Side-chain changes in a minibinder against UPF0311 protein PP1Y_Mpl9376

The binder covers a stretch of β-strands and their flanking loops on PP1Y_Mpl9376, a UPF0311 protein from Sphingomonadaceae. The strands present small and hydrophobic residues among polar ones, and the loops carry several charges. The 72-residue binder lies against this surface with its second and third helices. Nothing here is measured: all structures and effects on binding are computed predictions.

Target sequence: MSQCQFPSLLTRPLFTMTVAVENMHEPGGPGGAGLRVANISGGSFTGDRLSGIILSGGIDWLTARGDGVTLLDARFVIQTDDGALIAMAFTGKRHGPADVMAALARGEKVDPAMYYLRIAPSFTTESRPYTWLNGVLAVGTGDRRPEGPVYQIHEIL

Starting binder sequence: ESEAERLLKAALARGPNPRIEQLYRNVLRVKGFFERRLRAAGSGGERREVRRREANFYRHALKIARRLIAAQ

Predicted complex (target, then binder):
Amino acid sequence: MSQCQFPSLLTRPLFTMTVAVENMHEPGGPGGAGLRVANISGGSFTGDRLSGIILSGGIDWLTARGDGVTLLDARFVIQTDDGALIAMAFTGKRHGPADVMAALARGEKVDPAMYYLRIAPSFTTESRPYTWLNGVLAVGTGDRRPEGPVYQIHEIL
Amino acid sequence: ESEAERLLKAALARGPNPRIEQLYRNVLRVKGFFERRLRAAGSGGERREVRRREANFYRHALKIARRLIAAQ
């Protein structure tokens, strides 16, 4: 049997991050499509190869799509424990059964397995210990909590 | 006042450093955020998680502060 020509699609944990989100603004949109803009005020991240903080001044643009999907589009900077600056961006999608999404809207803690929250982050940096991040693709799962979201990020190998 | 805040303030008193100034401003901004979240927290569980996140932030901020100061 010949071997598959494609590498296996595998992932490795990169880090978990907790995000401080504040100051939601609602410009809205045509036809009831809603744009909301949230400030990313800070946070932290912890992983085997890098850990540190999320710097204030980041932005998350959330679009309520007509089919019930929320699109996420975030940009921010993280700083590692050894002082490196890494720009981070992600897109994402959030949706689920109506009763589950209503519970989240009421501020209830919901098992993240009951809904879909996935992000696709990317990284940009000139800091030498971390320039390998410029060449990777990543994915993450999210847990939307009352105190701010948590994301578990994996590197696609 | 966190140890990270105190160290960064002392370092800036000795001379300007843009990276230290940026971190100091971020520590102060995040301190304000945690104070507001604690006042707004509606349950004991929410308060405990906010406190845990605050402690994690300051722990990492202190590591970064020490690194930046040592590199001066």

Each design is made from and compared with the baseline, meaning the best design so far. Target residues are labelled as such, and all others belong to the binder.

1. In a word, the prediction for R37K is better. On helix 2, Lys37 keeps the hydrogen bond that Arg37 makes to the backbone of target Pro146, and Val50 gains packing against target Glu147. The slimmer cation may let the binder settle closer to this loop. R37K enters the baseline.

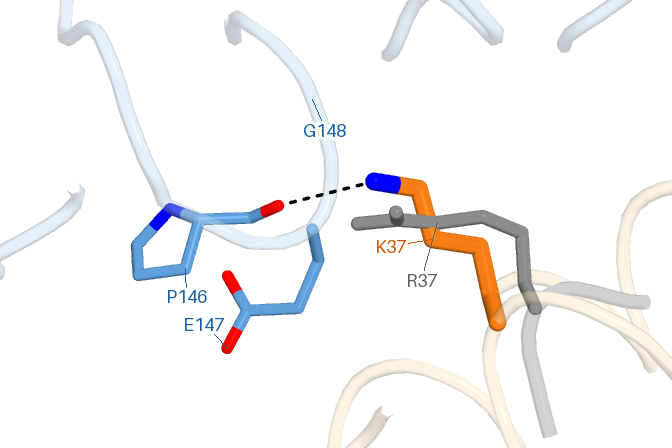
R37K beside target Pro146, Glu147 and Gly148, with the old side chain in gray, the new one in orange and target residues in blue. These views use one predicted model apiece and draw its polar contacts as dashes; some don't hold up in repeat predictions, and the text doesn't count them.

2. The predicted effect of V30P on affinity is strongly detrimental. Val30 only grazes target Ser41 and Gly42, and Pro30 makes no lasting contact. Proline lacks the amide hydrogen needed within a helix, so distortion of helix 2 is the likely cause. The baseline stands.

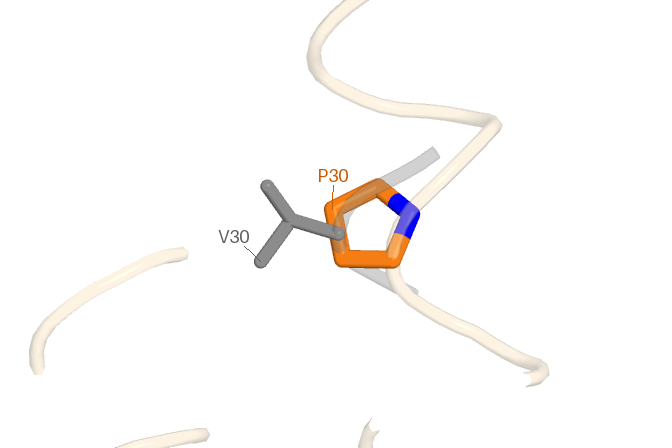
V30P, with the previous binder superimposed on the new pose.

3. The model estimates that N26A/F33V greatly diminishes binding. On helix 2, Asn26 packs against target Leu55 and Ser56 and hydrogen-bonds to the latter, while Phe33 rests on target Ala20 and Glu22. Neither smaller replacement holds a contact, and the binder shifts. Either loss could be responsible, and both changes are dropped.

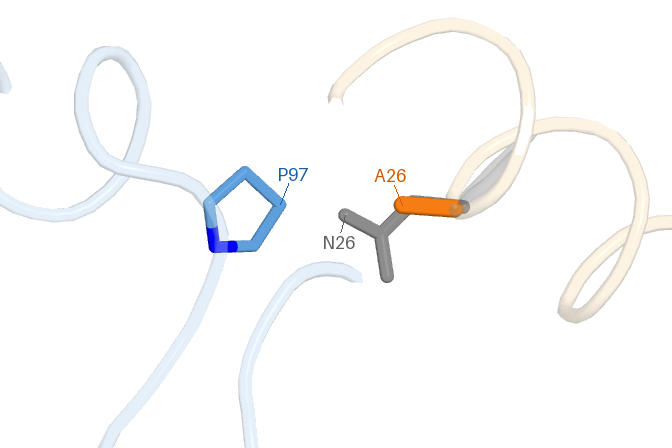
N26A and target Pro97, with the previous binder superimposed on the new pose.

4. Of the baseline and the E49Y/F57H design, the better predicted binder is the baseline, by far. On helix 3, Glu49 forms a salt bridge with target Arg145, and Phe57 lies against target Ile53. The new design cannot be placed reliably, so its contacts are unknown. Removing a charge pair while making a hydrophobic contact more polar is a plausible cause.

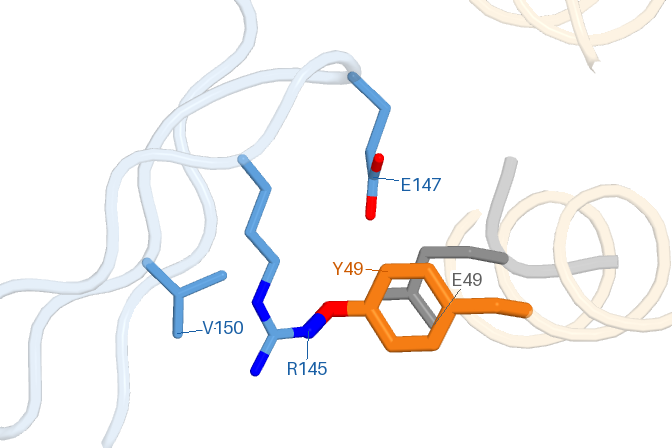
E49Y with target Arg145, Glu147 and Val150.

5. Under R19F/L23V, the interface is expected to weaken. Phe19, on helix 2, cannot replace the hydrogen bond from Arg19 to the backbone of target Gly83. Leu23 brushes target Ile53 and Gln79, whereas Val23 reaches only the latter. Lys37 also loses its bond to target Pro146. The two changes are not separated here, and neither is kept.

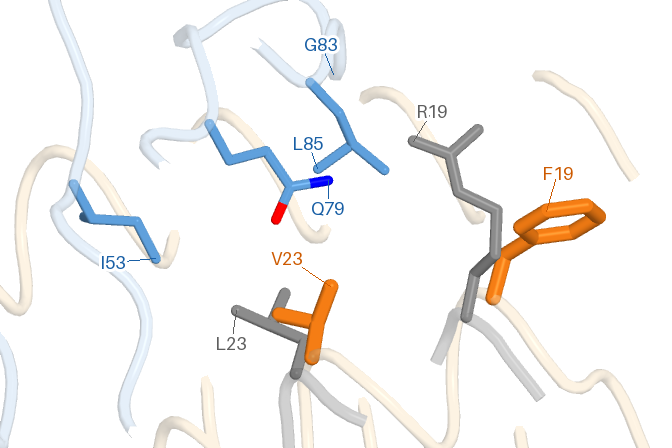
R19F/L23V with target Ile53, Gln79, Gly83 and Leu85.

6. The R36N design's modelled grip is about as tight as before. Asn36 gives up the salt bridge from helix 2 to target Glu22, but Arg29 forms one instead, which may compensate. The bond from Arg19 to target Gly83 also lapses. The baseline retains Arg36.

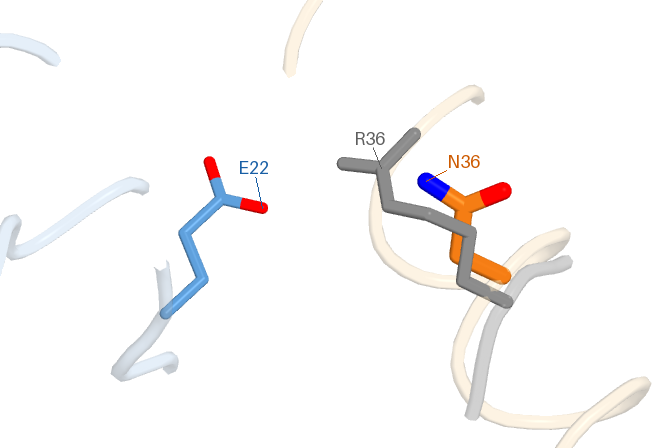
R36N with target Glu22.

7. For R19Q/R29S, the one-word prediction is better. Gln19 loses the bond to target Gly83, and where Arg29 packs against target Ser56, Ser29 only skims target Ser41 and Ser56. These contacts do not explain the gain, although less bulk at position 29 might help helix 2 seat. Both changes are carried forward.

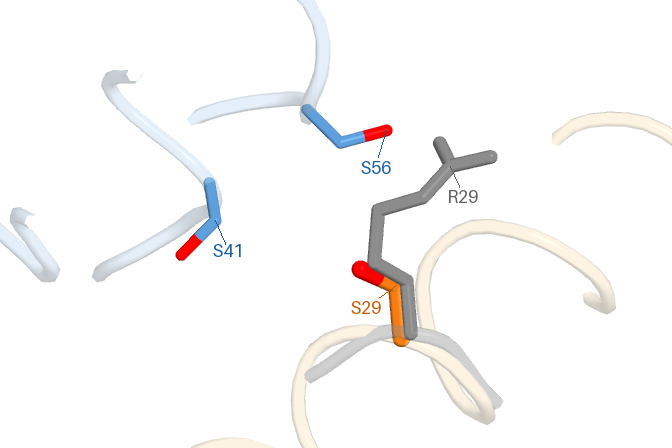
R29S with target Ser41 and Ser56.

8. The computed effect of S29Y on affinity is detrimental. Tyr29 turns serine's light touch into packing against target Ser41 and Ser56 and adds a hydrogen bond to target Glu22. The contacts alone suggest a gain, so the ring may carry a cost in crowding or in burying polar groups. Ser29 stays.

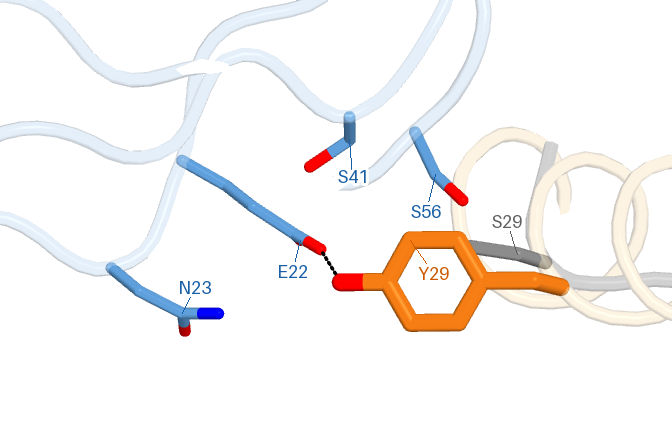
S29Y with target Glu22, Asn23, Ser41 and Ser56.

9. By the model's estimate, H60R diminishes binding. His60, on helix 3, sits against target Ser51, Gly52 and Asp81 and hydrogen-bonds to the aspartate. Arg60 makes a salt bridge there and a hydrogen bond to target Thr46. Further contacts appear elsewhere, while Val50 leaves target Glu147. The contacts give no clear reason, though the compact ring may fit better over glycine. His60 stays.

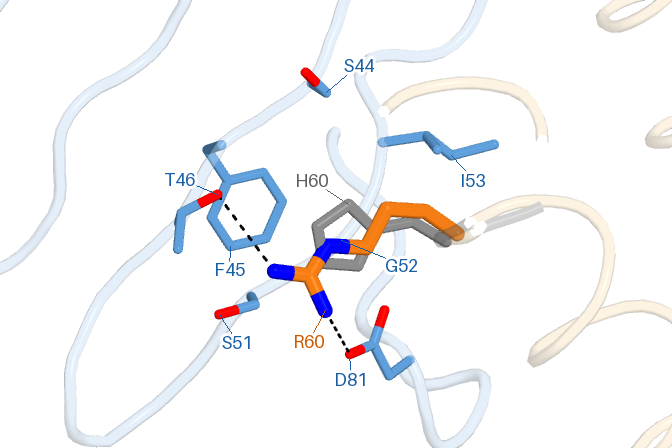
H60R with target Thr46, Ser51, Gly52, Ile53 and Asp81.

10. Between the baseline and the E46H/F57H design, the prediction strongly favors the baseline. On helix 3, His46 replaces a like-charge approach to target Glu147 with a hydrogen bond. His57 still meets target Ile53 and bonds to the backbone of target Gly43, while Lys37 loses its bond to target Pro146. A polar ring may suit the isoleucine poorly, consistent with design 4, but neither design isolates F57H.

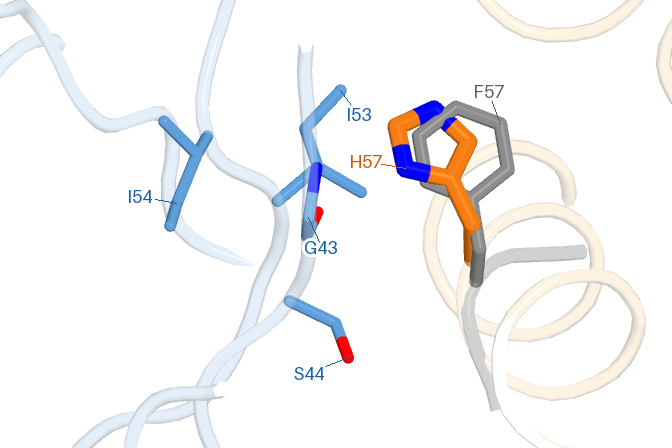
F57H with target Gly43, Ser44, Ile53 and Ile54.

11. With K63R, the predicted interface becomes neither stronger nor weaker. At this helix 3 position, both side chains pack against target Asp81 and form a salt bridge with it, so either cation appears to serve. The baseline keeps Lys63.

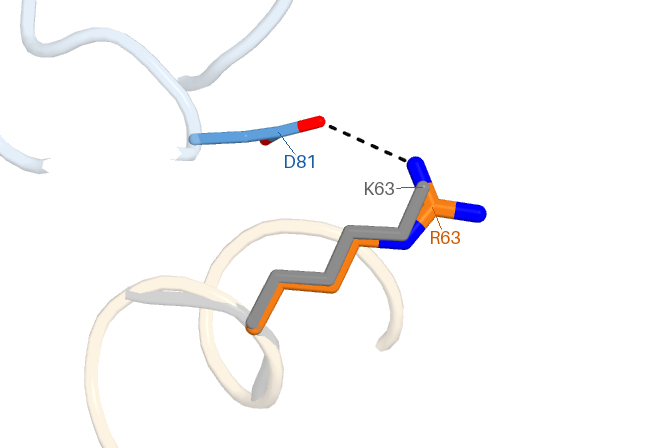
K63R with target Asp81.

12. The N26M/R53S design's computed grip is far looser than before. Met26 lies against target Ile53, Leu55 and Ser56 but forfeits asparagine's hydrogen bonds to the serine. Arg53, on helix 3, reaches target Thr18 and the backbone of target Glu147 and Gly148, whereas Ser53 engages only the glutamate. Glu49 also loses its salt bridge. Both helices thus shed polar anchors, a likely cause, and neither change is kept.

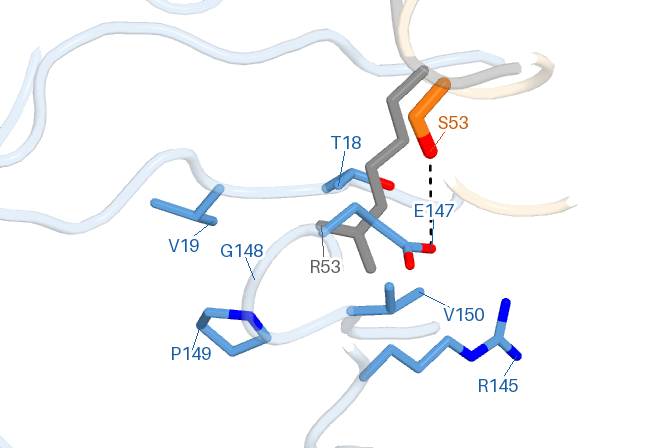
R53S with target Thr18, Arg145, Glu147 and Gly148.

13. Summed up in a word, the prediction for R53S/F57G is worse. Ser53 touches target Glu147 without arginine's backbone hydrogen bonds, and Gly57 scarcely reaches target Ile53. Lys37 and Glu49 lose their polar links to target Pro146 and Arg145, respectively. New contacts from Ser29, Val30 and Phe33 may cushion the loss. The baseline is unchanged.

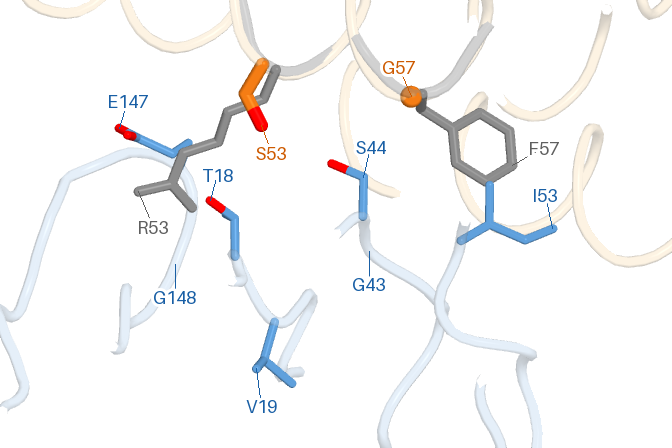
R53S/F57G with target Thr18, Ser44, Ile53, Glu147 and Gly148.

14. The expected effect of N26T/V30M on affinity is beneficial. Thr26 preserves asparagine's packing against target Leu55 and its hydrogen bonds to target Ser56. Met30 extends over target Ala20, Ser41 and Gly42, a patch that valine hardly reaches. Ser29 and Asn56 gain hydrogen bonds to target Ser41 and Ser44, respectively. Methionine plausibly fills space above these small residues, although its contribution is not isolated. Both changes join the baseline.

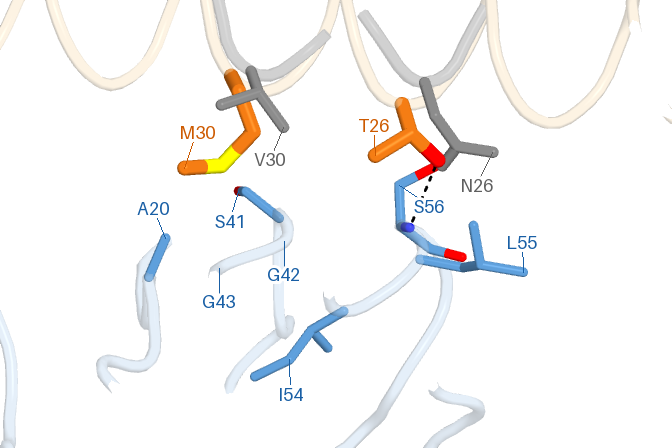
N26T/V30M with target Ala20, Ser41, Gly42, Leu55 and Ser56.

15. The model estimates that S29E/R53M sharply reduces binding. Glu29 loses serine's bond to the backbone of target Ser41, and Met53 cannot reproduce arginine's hydrogen bonds or its salt bridge to target Glu147. The binder moves, leaving Glu29 near target Thr124 and Met53 against target Val37, Asn39 and Ile59. Either change could drive the displacement, and both are dropped.

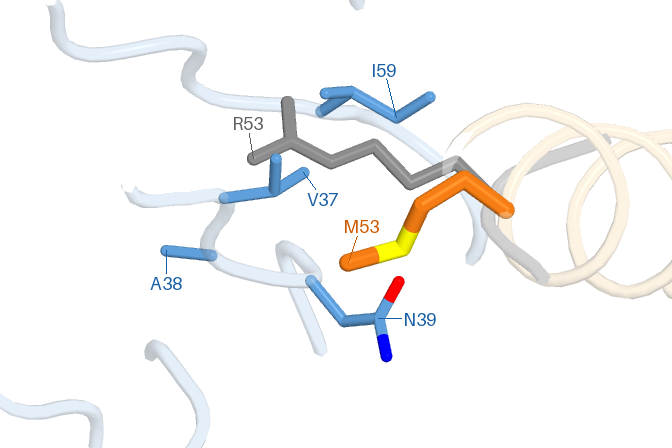
R53M with target Val37, Ala38, Asn39 and Ile59, the previous binder superimposed on the new pose.

16. Of the baseline and the L23V design, neither is predicted to bind better. Both side chains make only glancing contact near target Ile53, and Gln22 gains packing against target Leu55. This tolerance hints that R19F accounts for the loss in design 5, though the baselines differ. Leu23 stays.

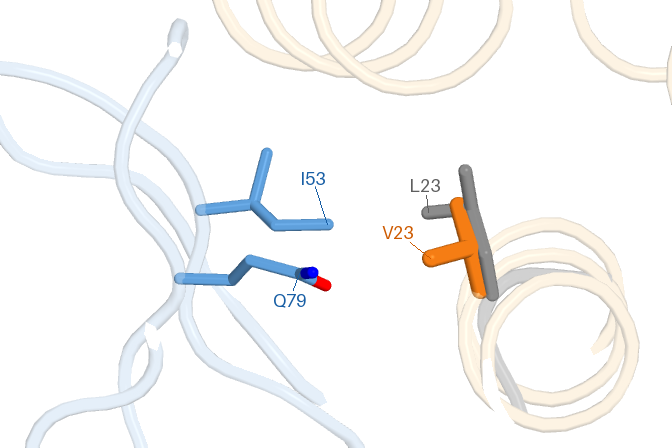
L23V with target Ile53 and Gln79.

17. Under R67K, the interface is expected to stay about as strong. On helix 3, Lys67 still rests against target Asp82 but lacks arginine's hydrogen bond to its backbone, suggesting that this bond adds little. Arg67 is retained.

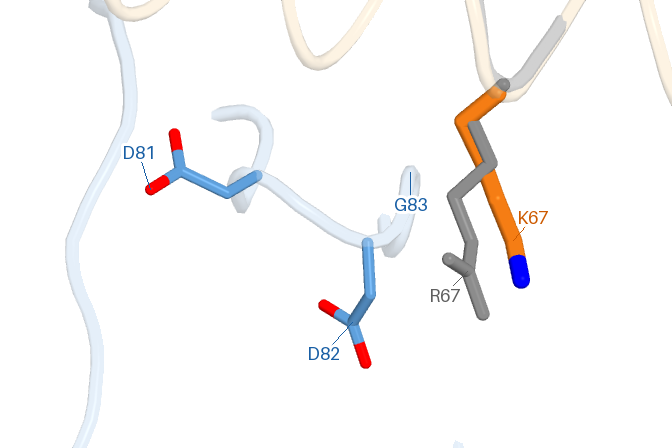
R67K with target Asp81, Asp82 and Gly83.

The best of the series is design 14, which carries R19Q/N26T/R29S/V30M/R37K. Its predicted binding is far better than that of the starting binder, and its interface is modelled with confidence.

Final binder sequence: ESEAERLLKAALARGPNPQIEQLYRTVLSMKGFFERKLRAAGSGGERREVRRREANFYRHALKIARRLIAAQ

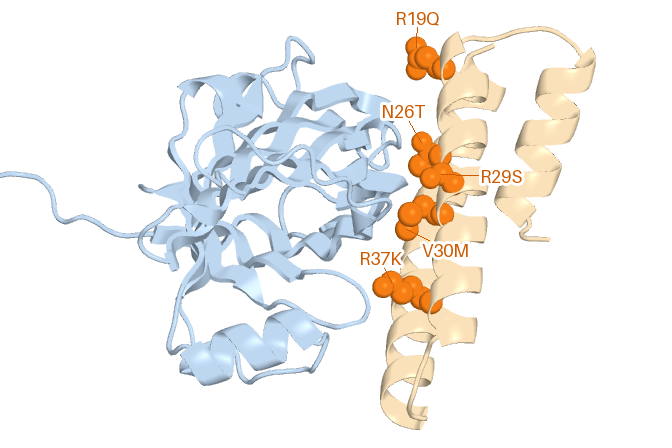
The final complex, with the target in pale blue, the binder in pale orange and side chains that differ from the start as orange spheres.

On helix 2, the predictions favor a compact hydrogen-bonding residue such as Thr26 against target Ser56, a small one such as Ser29 beside target Ser41, and hydrophobic Met30 and Phe33 around target Ala20. Lysine is preferred to arginine at position 37, next to target Pro146. On helix 3, they favor Glu49 and Arg53 at the target's Arg145–Gly148 loop, Phe57 on target Ile53, and His60 with a cation at position 63 beside target Asp81. Ile64 also covers target Ile53 but is never varied, and the preferences at positions 26, 33, 49, 53 and 57, like that for Met30, rest on paired changes.

Positions 23, 36, 63 and 67 tolerate the single changes tried. The predictions disfavor proline at 30, tyrosine at 29 and arginine at 60, along with designs that replace Phe57 with a polar or tiny residue or strip the backbone-directed hydrogen bonds from positions 26 and 53. On this surface, they appear to reward a suitable size and polarity more than added contacts.